Scientist: How does an antibody grip a site where tryptophans and small alanines sit among charged side chains? The greasy surfaces need covering, while any buried charge needs a partner. The target is a Rho termination factor-like N-terminal domain-containing protein from an unclassified Clostridium.

Target sequence: MFEIVFKDDKKYTGEYGPVMFVEGVAKTNKEWLAAWFEGRGFKVNELKDEDENKEDKGENINLSELNSKELKDLAKEKGMQGYSSLNKEELIKALEE

Starting Fv: VH: QVQLVQSGAEVKKPGSSVKVSCKASGYTFDDDFINWVRQAPGQGLEYLGIIFAYLGDTNYNEKFKGRVTITADKSTSTAYMELSSLRSEDTAVYYCARELLGDDDDNISLAVWGQGTMVTVSS VL: DVVMTQSPLSLPVTLGQPASISCRSSQSLPKSYGKRYFYWFQQRPGQSPRRLIYQVSKRASGVPDRFSGSGSGTDFTLKISRVEAEDVGVYYCMQLYKATLTFGQGTKLEIK

Modelled complex:
């Protein structure tokens, strides 16, 4: 999973080609798309899920089995803002929507 | 079928400006990214910049910052590249190339190119 | 600045024979995602450039399987297993690095 940060740290929200930015952050599982954005001046971060299965496990993961750190990592991966102040129950509810 | 059709050849004097157009044919110019690349006679390819037509968001090759302006008009599905303060070394064929993201992992590329516009800068 | 150096610059080949074109980057290409942003283009006489290879080794849609790409670090190669008459043209490597597309100087492939 890749996190794409909008150019110049702007908090743009909206479509940009095939991705949706939420307050300057978008996400993709597509390596070639992350590469494109990095080459165009966007900051690109590779997320921790490379230590897991090659596929994104988010759809098959029971959220109640994750600890707070894991839930915050997933929220960051999905481009959620303000996740660091959420407790476990709030994180689970936000991620299920 | 899907094409980018560029404006015709131009002859310009040093110090002037040129504006090359690139019109989509066979589709509606919408979520496209348009790159601009030039090729001096007998030389290789040189990148100028890119535009996301929806937002007008641009990124330029640093070499051309201050001289190149790339714009787009969604209503006519046309992109434009304007190069100012022309010099003889700007003599080249100027290409636009479409970039369409989000199809699949093999489509982040300059797959559709315009036919090129020859710009000659001479006194 | 990154410089892409192609070799050879002129490549005469007999029809049906293999051809190989090298491209060397002056700096190691980034691979922070296990991938390299490296491409090959073909420009036939009088035509616009055409994409052949992306991400070092992936063939673009509609490109014959006689074209293949490989490489890592600073050294990349385009191979044509059996040259056909339609392969005449100039071949360019390209990399995407720090918001800039950088092209090699080109390799002119000719039938001898």
């Amino acid at each position: 999973m890749f996190e794409i940060v909008f150019k110049d740290d702007k908090k743009y929200t909206g479509e940009y080609g095939p991705v949706m930015f939420v307050e300057g952050v978008a996400k993709t599982n597509k390596e070639w798309l992350a590469a494109w954005f990095e080459g165009r001046g966007f900051k690109v971060n590779e997320l921790k899920d490379e230590d897991e299965n090659k596929e994104d496990k988010g759809e098959n993961i029971n959220l109640s089995e994750l600890n707070s750190k894991e839930l915050k990592d997933l929220a960051k991966e999905k481009g959620m803002q303000g996740y660091s102040s959420l407790n476990k129950e709030e994180l689970i509810k936000a991620l299920e929507e | 079928q899907v094409q980018l059709v560029q404006s015709g050849a131009e002859v310009k004097k040093p110090g002037s400006s040129v504006k090359v157009s690139c019109k989509a044919s066979g589709y509606t110019f919408d979520d496209d990214f348009i790159n601009w690349v030039r090729q001096a006679p007998g030389q290789g390819l040189e990148y100028l910049g890119i535009i996301f037509a929806y937002l007008g968001d641009t990124n330029y090759n640093e070499k051309f910052k201050g001289r190149v302006t790339i714009t787009a008009d969604k209503s006519t599905s046309t992109a434009y590249m304007e190069l100012s303060s022309l010099r003889s070394e700007d003599t080249a064929v100027y290409y636009c190339a479409r970039e369409l993201l989000g199809d699949d992992d093999d489509n982040i590329s300059l797959a559709v190119w315009g036919q090129g516009t020859m710009v000659t800068v001479s006194s | 600045d990154v410089v892409m150096t192609q070799s050879p610059l002129s490549l005469p080949v007999t029809l049906g024979q293999p051809a190989s074109i090298s491209c060397r980057s002056s700096q190691s290409l980034p691979k922070s995602y296990g991938k390299r942003y490296f491409y090959w283009f073909q420009q036939r006489p009088g035509q616009s450039p055409r994409r052949l290879i992306y991400q070092v080794s992936k063939r673009a849609s509609g490109v014959p399987d006689r074209f293949s790409g490989s490489g890592s670090g600073t050294d990349f190669t385009l191979k044509i297993s059996r040259v056909e008459a339609e392969d005449v043209g100039v071949y360019y490597c390209m990399q995407l690095y720090k918001a800039t597309l950088t092209f090699g100087q080109g390799t002119k492939l000719e039938i001898k």

Colleague: All structures and outcomes here are computed, not measured. Numbering is sequential along each chain. Binder residues carry VH or VL, and the rest belong to the target.

Scientist: Is VL Y37M predicted to let the binder engage the target more strongly?

Colleague: Yes, far more strongly, so it carries forward. The starting design has no reliable pose, whereas this CDR-L1 methionine rests on helix residues A35 and W36. A flexible, nonpolar chain may fit there more easily than tyrosine's ring.

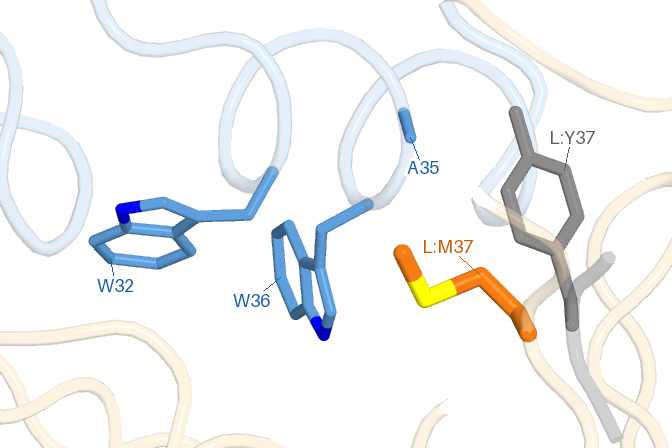
VL Y37M, old side chain gray and new orange, with target W32, A35 and W36 in blue. In every panel, a dashed line is a polar contact in that particular model; a bond that most other predictions lack is treated as absent in the text.

Scientist: Does the modelled binder bind better with VH E99Q + VL Y33R?

Colleague: No, far worse, with no dependable pose. VH E99 in CDR-H3 hydrogen-bonds to W36 and salt-bridges R40, while VL Y33 in CDR-L1 covers a patch including F2, A34 and V44. Losing either could be responsible.

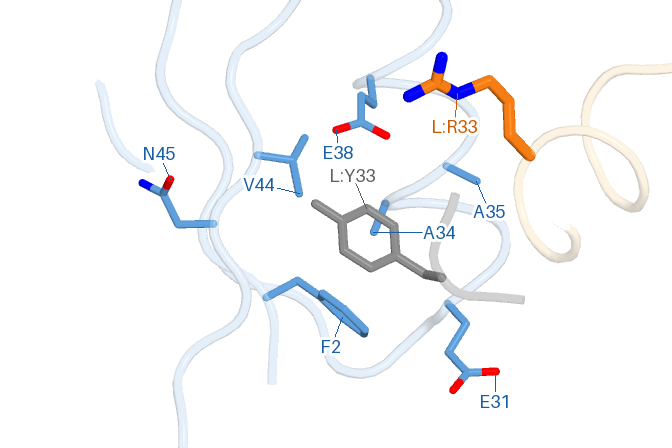
VL Y33R with target F2, A34, A35, E38 and V44.

Scientist: What's the predicted verdict on VH D57F + VH G102Y?

Colleague: Unfavorable: much weaker binding, and no trustworthy pose. Phenylalanine cannot reproduce VH D57's salt bridge to K7 or hydrogen bond to Y16. VH G102 only grazes W32, but tyrosine might crowd that loop.

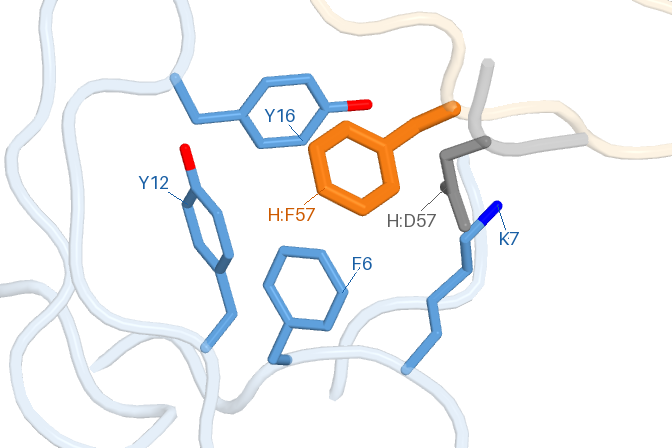
VH D57F with target F6, K7, Y12 and Y16.

Scientist: Will VH I50S + VH Y54R strengthen predicted engagement?

Colleague: Yes, and this CDR-H2 pair joins the best design so far. VH S50 replaces packing against R40 with a hydrogen bond, and VH R54 salt-bridges E15, which the tyrosine hardly reaches. Both give charged residues polar partners, but the pose also shifts, and neither earns sole credit.

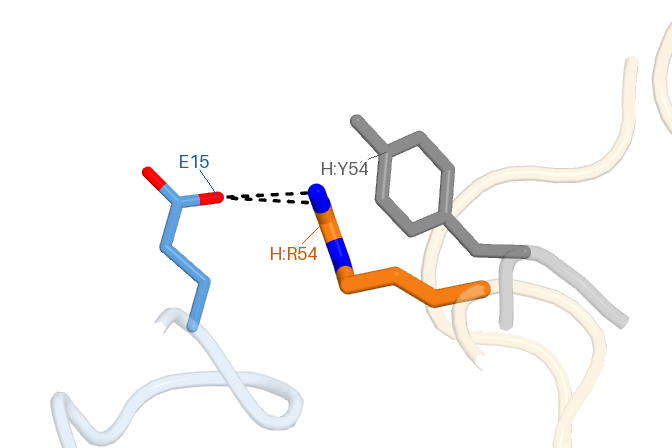
VH Y54R with target E15.

Scientist: Is binding expected to be better with VL K31N?

Colleague: No, about the same, so lysine stays. Neither residue holds a steady contact with the target from this CDR-L1 position.

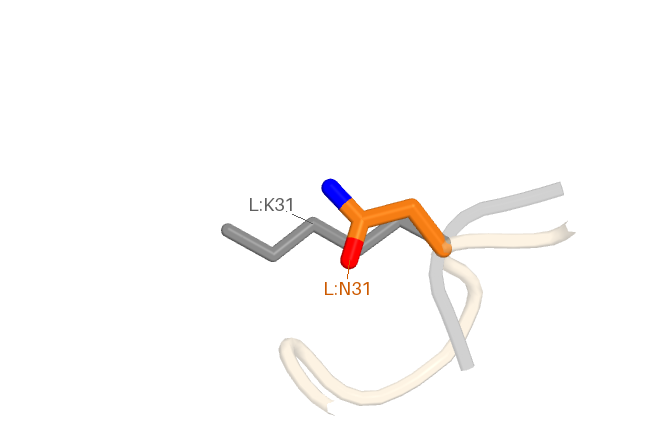
VL K31N, with no target residue near enough to draw.

Scientist: What's the computed verdict on VH N107G + VL Y33T?

Colleague: Favorable: stronger binding, and both are kept. Threonine gives up tyrosine's hydrogen bond to the V44 backbone, but retains F2, lies against A34 and A35, and hydrogen-bonds to E38. Its compactness may suit the helix. VH position 107 makes no lasting contact either way, though glycine could help CDR-H3 settle, as VH D103 gains a backbone hydrogen bond to K30.

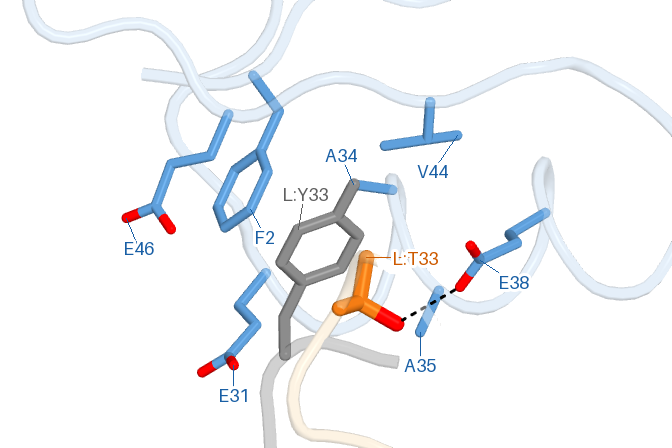
VL Y33T with target F2, A34, A35, E38 and V44.

Scientist: Will VH R54M + VL L96F tighten the modelled grip?

Colleague: No, it loosens greatly. Methionine forfeits the E15 salt bridge. In CDR-L3, VL L96 touches W36, G39 and R40, but phenylalanine misses W36. The pose moves, and VH S50 loses its bond to R40.

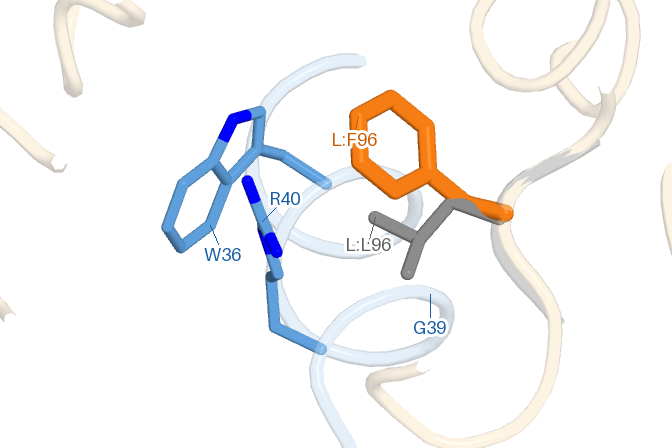
VL L96F with target W36, G39 and R40.

Scientist: Does predicted binding improve with VH F33M + VL M37R?

Colleague: No, it's about the same, and neither is kept. Methionine in CDR-H1 preserves the packing on W36 and R40. Arginine loses contact with W36 but salt-bridges E38, possibly an even trade.

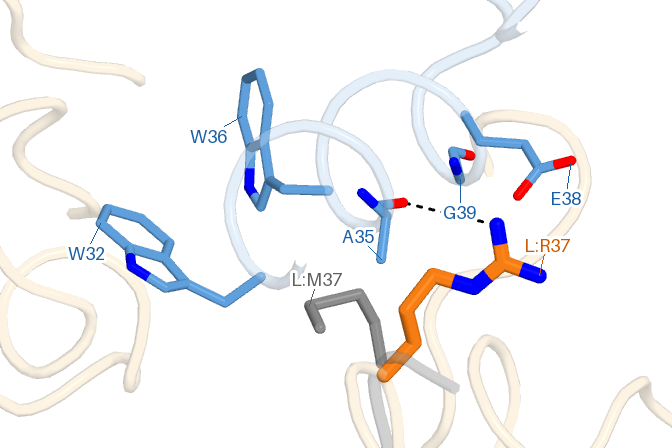
VL M37R with target A35, W36, E38 and G39.

Scientist: What's the binding verdict on VH S50F + VL Y39H?

Colleague: Unfavorable: much weaker predicted binding. Phenylalanine touches R40 but cannot hydrogen-bond as serine does, and the binder shifts. VL position 39 has no stable contact before or after, so the bulky ring is the likelier cause, though histidine could act indirectly.

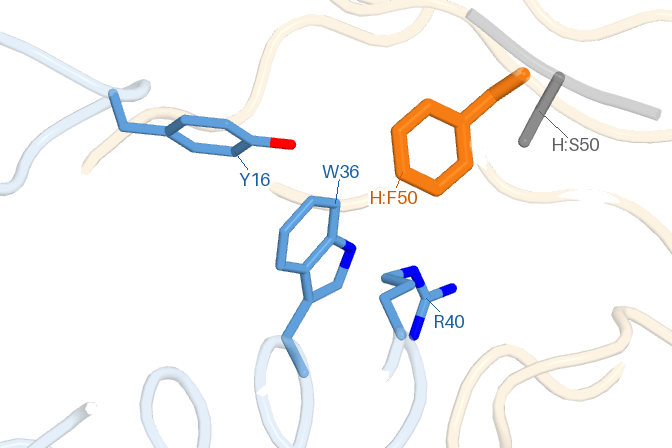
VH S50F with target Y16, W36 and R40.

Scientist: Should we expect stronger engagement from VL M37R + VL L96F?

Colleague: No, far weaker. Despite a new salt bridge to E38, both positions let go of W36, and VL K98 loses its backbone bond with G39. Uncovering the tryptophan at two points may cost more than the charge pair returns.

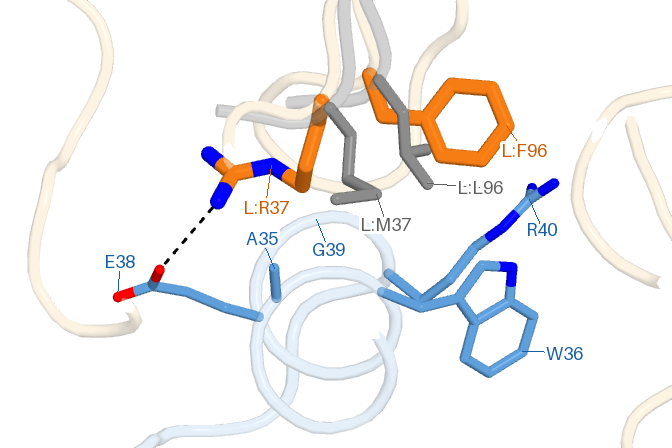
VL M37R + VL L96F with target A35, W36, E38, G39 and R40.

Scientist: Does the modelled binder bind better with VL Q55F?

Colleague: No, about the same, so glutamine stays. This CDR-L2 position goes from brushing W32 to packing against it, perhaps offset by VH D31 losing its hydrogen bond to G17 and VL L96 leaving W36.

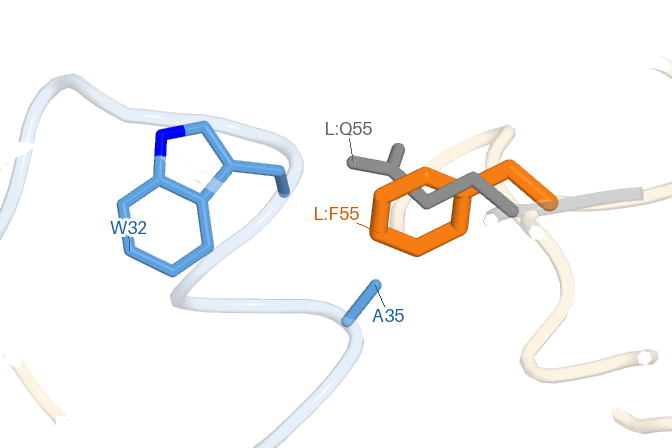
VL Q55F with target W32 and A35.

Scientist: What's the predicted verdict on VH E99N?

Colleague: Unfavorable: far weaker binding, without a credible pose. This single change isolates the glutamate. Asparagine is shorter and neutral, so it cannot salt-bridge R40 and may not reach W36. The earlier glutamine variant, which preserves length, is consistent with charge mattering.

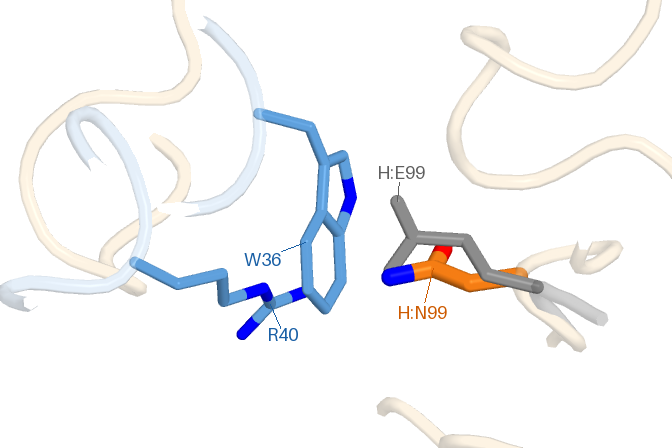
VH E99N with target W36 and R40.

Scientist: Will VL K31H + VL L101D strengthen computed engagement?

Colleague: No, it weakens sharply. In the best design so far, VL K31 now leans on E38, a contact histidine loses. Aspartate salt-bridges R40, which the leucine only skims, but the pose shifts and VH F33 leaves R40. Another acid may disturb that arginine's surroundings.

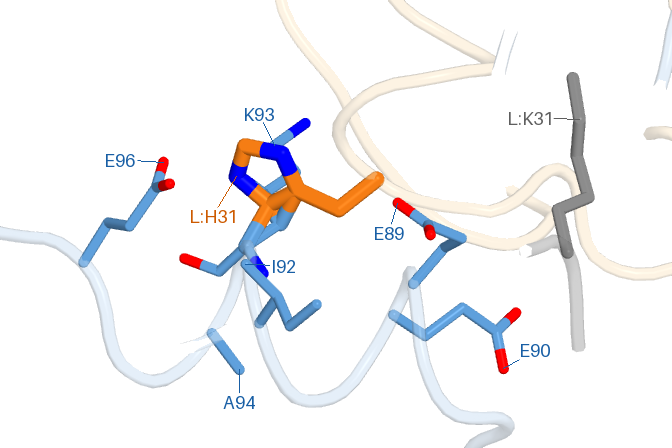
VL K31H, the old binder overlaid on the new pose, with target E89, E90, K93 and E96.

Scientist: Is predicted binding better with VL K31N + VL L96Y?

Colleague: No, far worse. Tyrosine keeps W36 and hydrogen-bonds to R40, but G39 loses both its packing there and its backbone bond with VL K98. The ring may be too large. Asparagine, harmless earlier, now costs an E38 contact, so it may contribute.

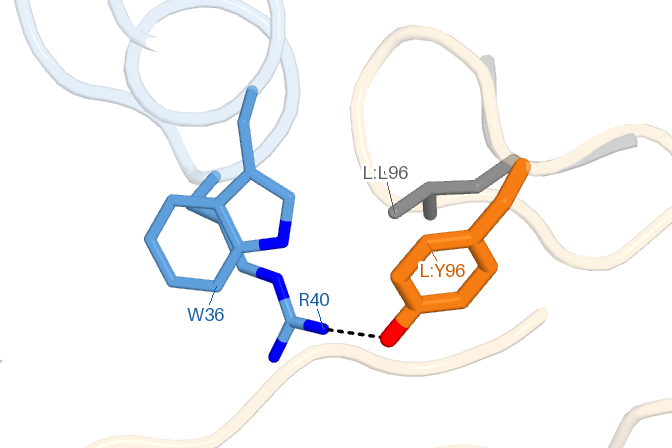
VL L96Y with target W36 and R40.

Scientist: What's the modelled verdict on VL Q55R + VL L101V?

Colleague: Indifferent: no real change, and neither carries forward. Arginine lies against W32, as phenylalanine does, again without evident benefit. Valine, like leucine, scarcely meets R40.

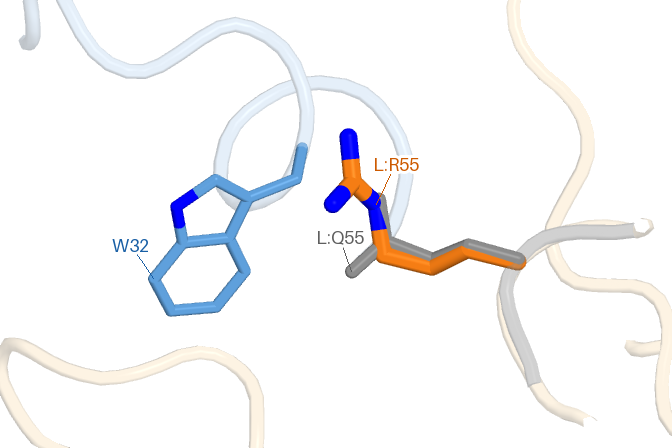
VL Q55R with target W32.

Scientist: Will VH L55F + VL L96D let the binder engage more strongly?

Colleague: No, far less strongly in the prediction. Phenylalanine in CDR-H2 keeps Y12 but exchanges Y16 for F6. Aspartate salt-bridges R40 while abandoning leucine's packing, and R40 loses contacts with VH F33, VH N35 and VH S50. The new charge pair seems a poor substitute for that network.

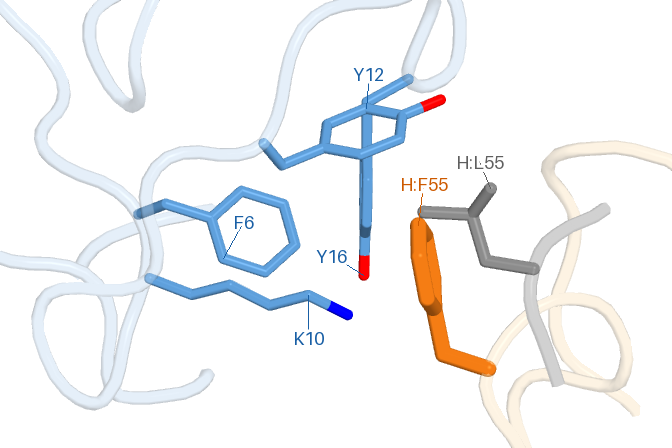
VH L55F with target F6, K10, Y12 and Y16.

Scientist: Which design comes out best overall?

Colleague: The one with VH I50S + VH Y54R + VH N107G + VL Y33T + VL Y37M. It is predicted to bind far better than the start, with moderate confidence in its interface.

Final Fv: VH: QVQLVQSGAEVKKPGSSVKVSCKASGYTFDDDFINWVRQAPGQGLEYLGSIFARLGDTNYNEKFKGRVTITADKSTSTAYMELSSLRSEDTAVYYCARELLGDDDDGISLAVWGQGTMVTVSS VL: DVVMTQSPLSLPVTLGQPASISCRSSQSLPKSTGKRMFYWFQQRPGQSPRRLIYQVSKRASGVPDRFSGSGSGTDFTLKISRVEAEDVGVYYCMQLYKATLTFGQGTKLEIK

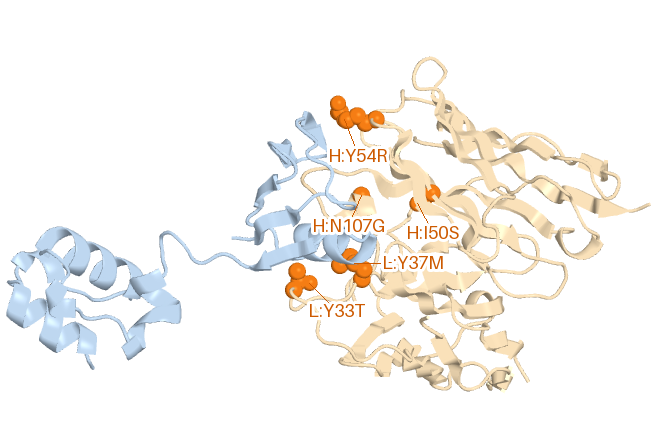
The whole final complex, target pale blue and binder pale orange, with side chains that differ from the start as orange spheres.

Scientist: So what does this target want from a binder?

Colleague: The predictions favor an interface centered on W36 and R40. Glutamate at VH 99 engages both, while small polar VH N35 and VH S50 hydrogen-bond to the arginine. Nonpolar side chains supply cover: phenylalanine or methionine at VH 33, leucine at VL 96, and flexible methionine rather than tyrosine at VL 37. Around that center, they favor a positive charge at VH 54 for E15 and a small hydroxyl side chain at VL 33 for E38, though each arrives with another change.

They argue against replacing VH E99 and, less certainly because the changes come paired, against rings at VH 50 or VL 96, extra acids beside R40, and removing VH D57's polar contacts. Added packing on W32 from VL 55 brings no predicted gain.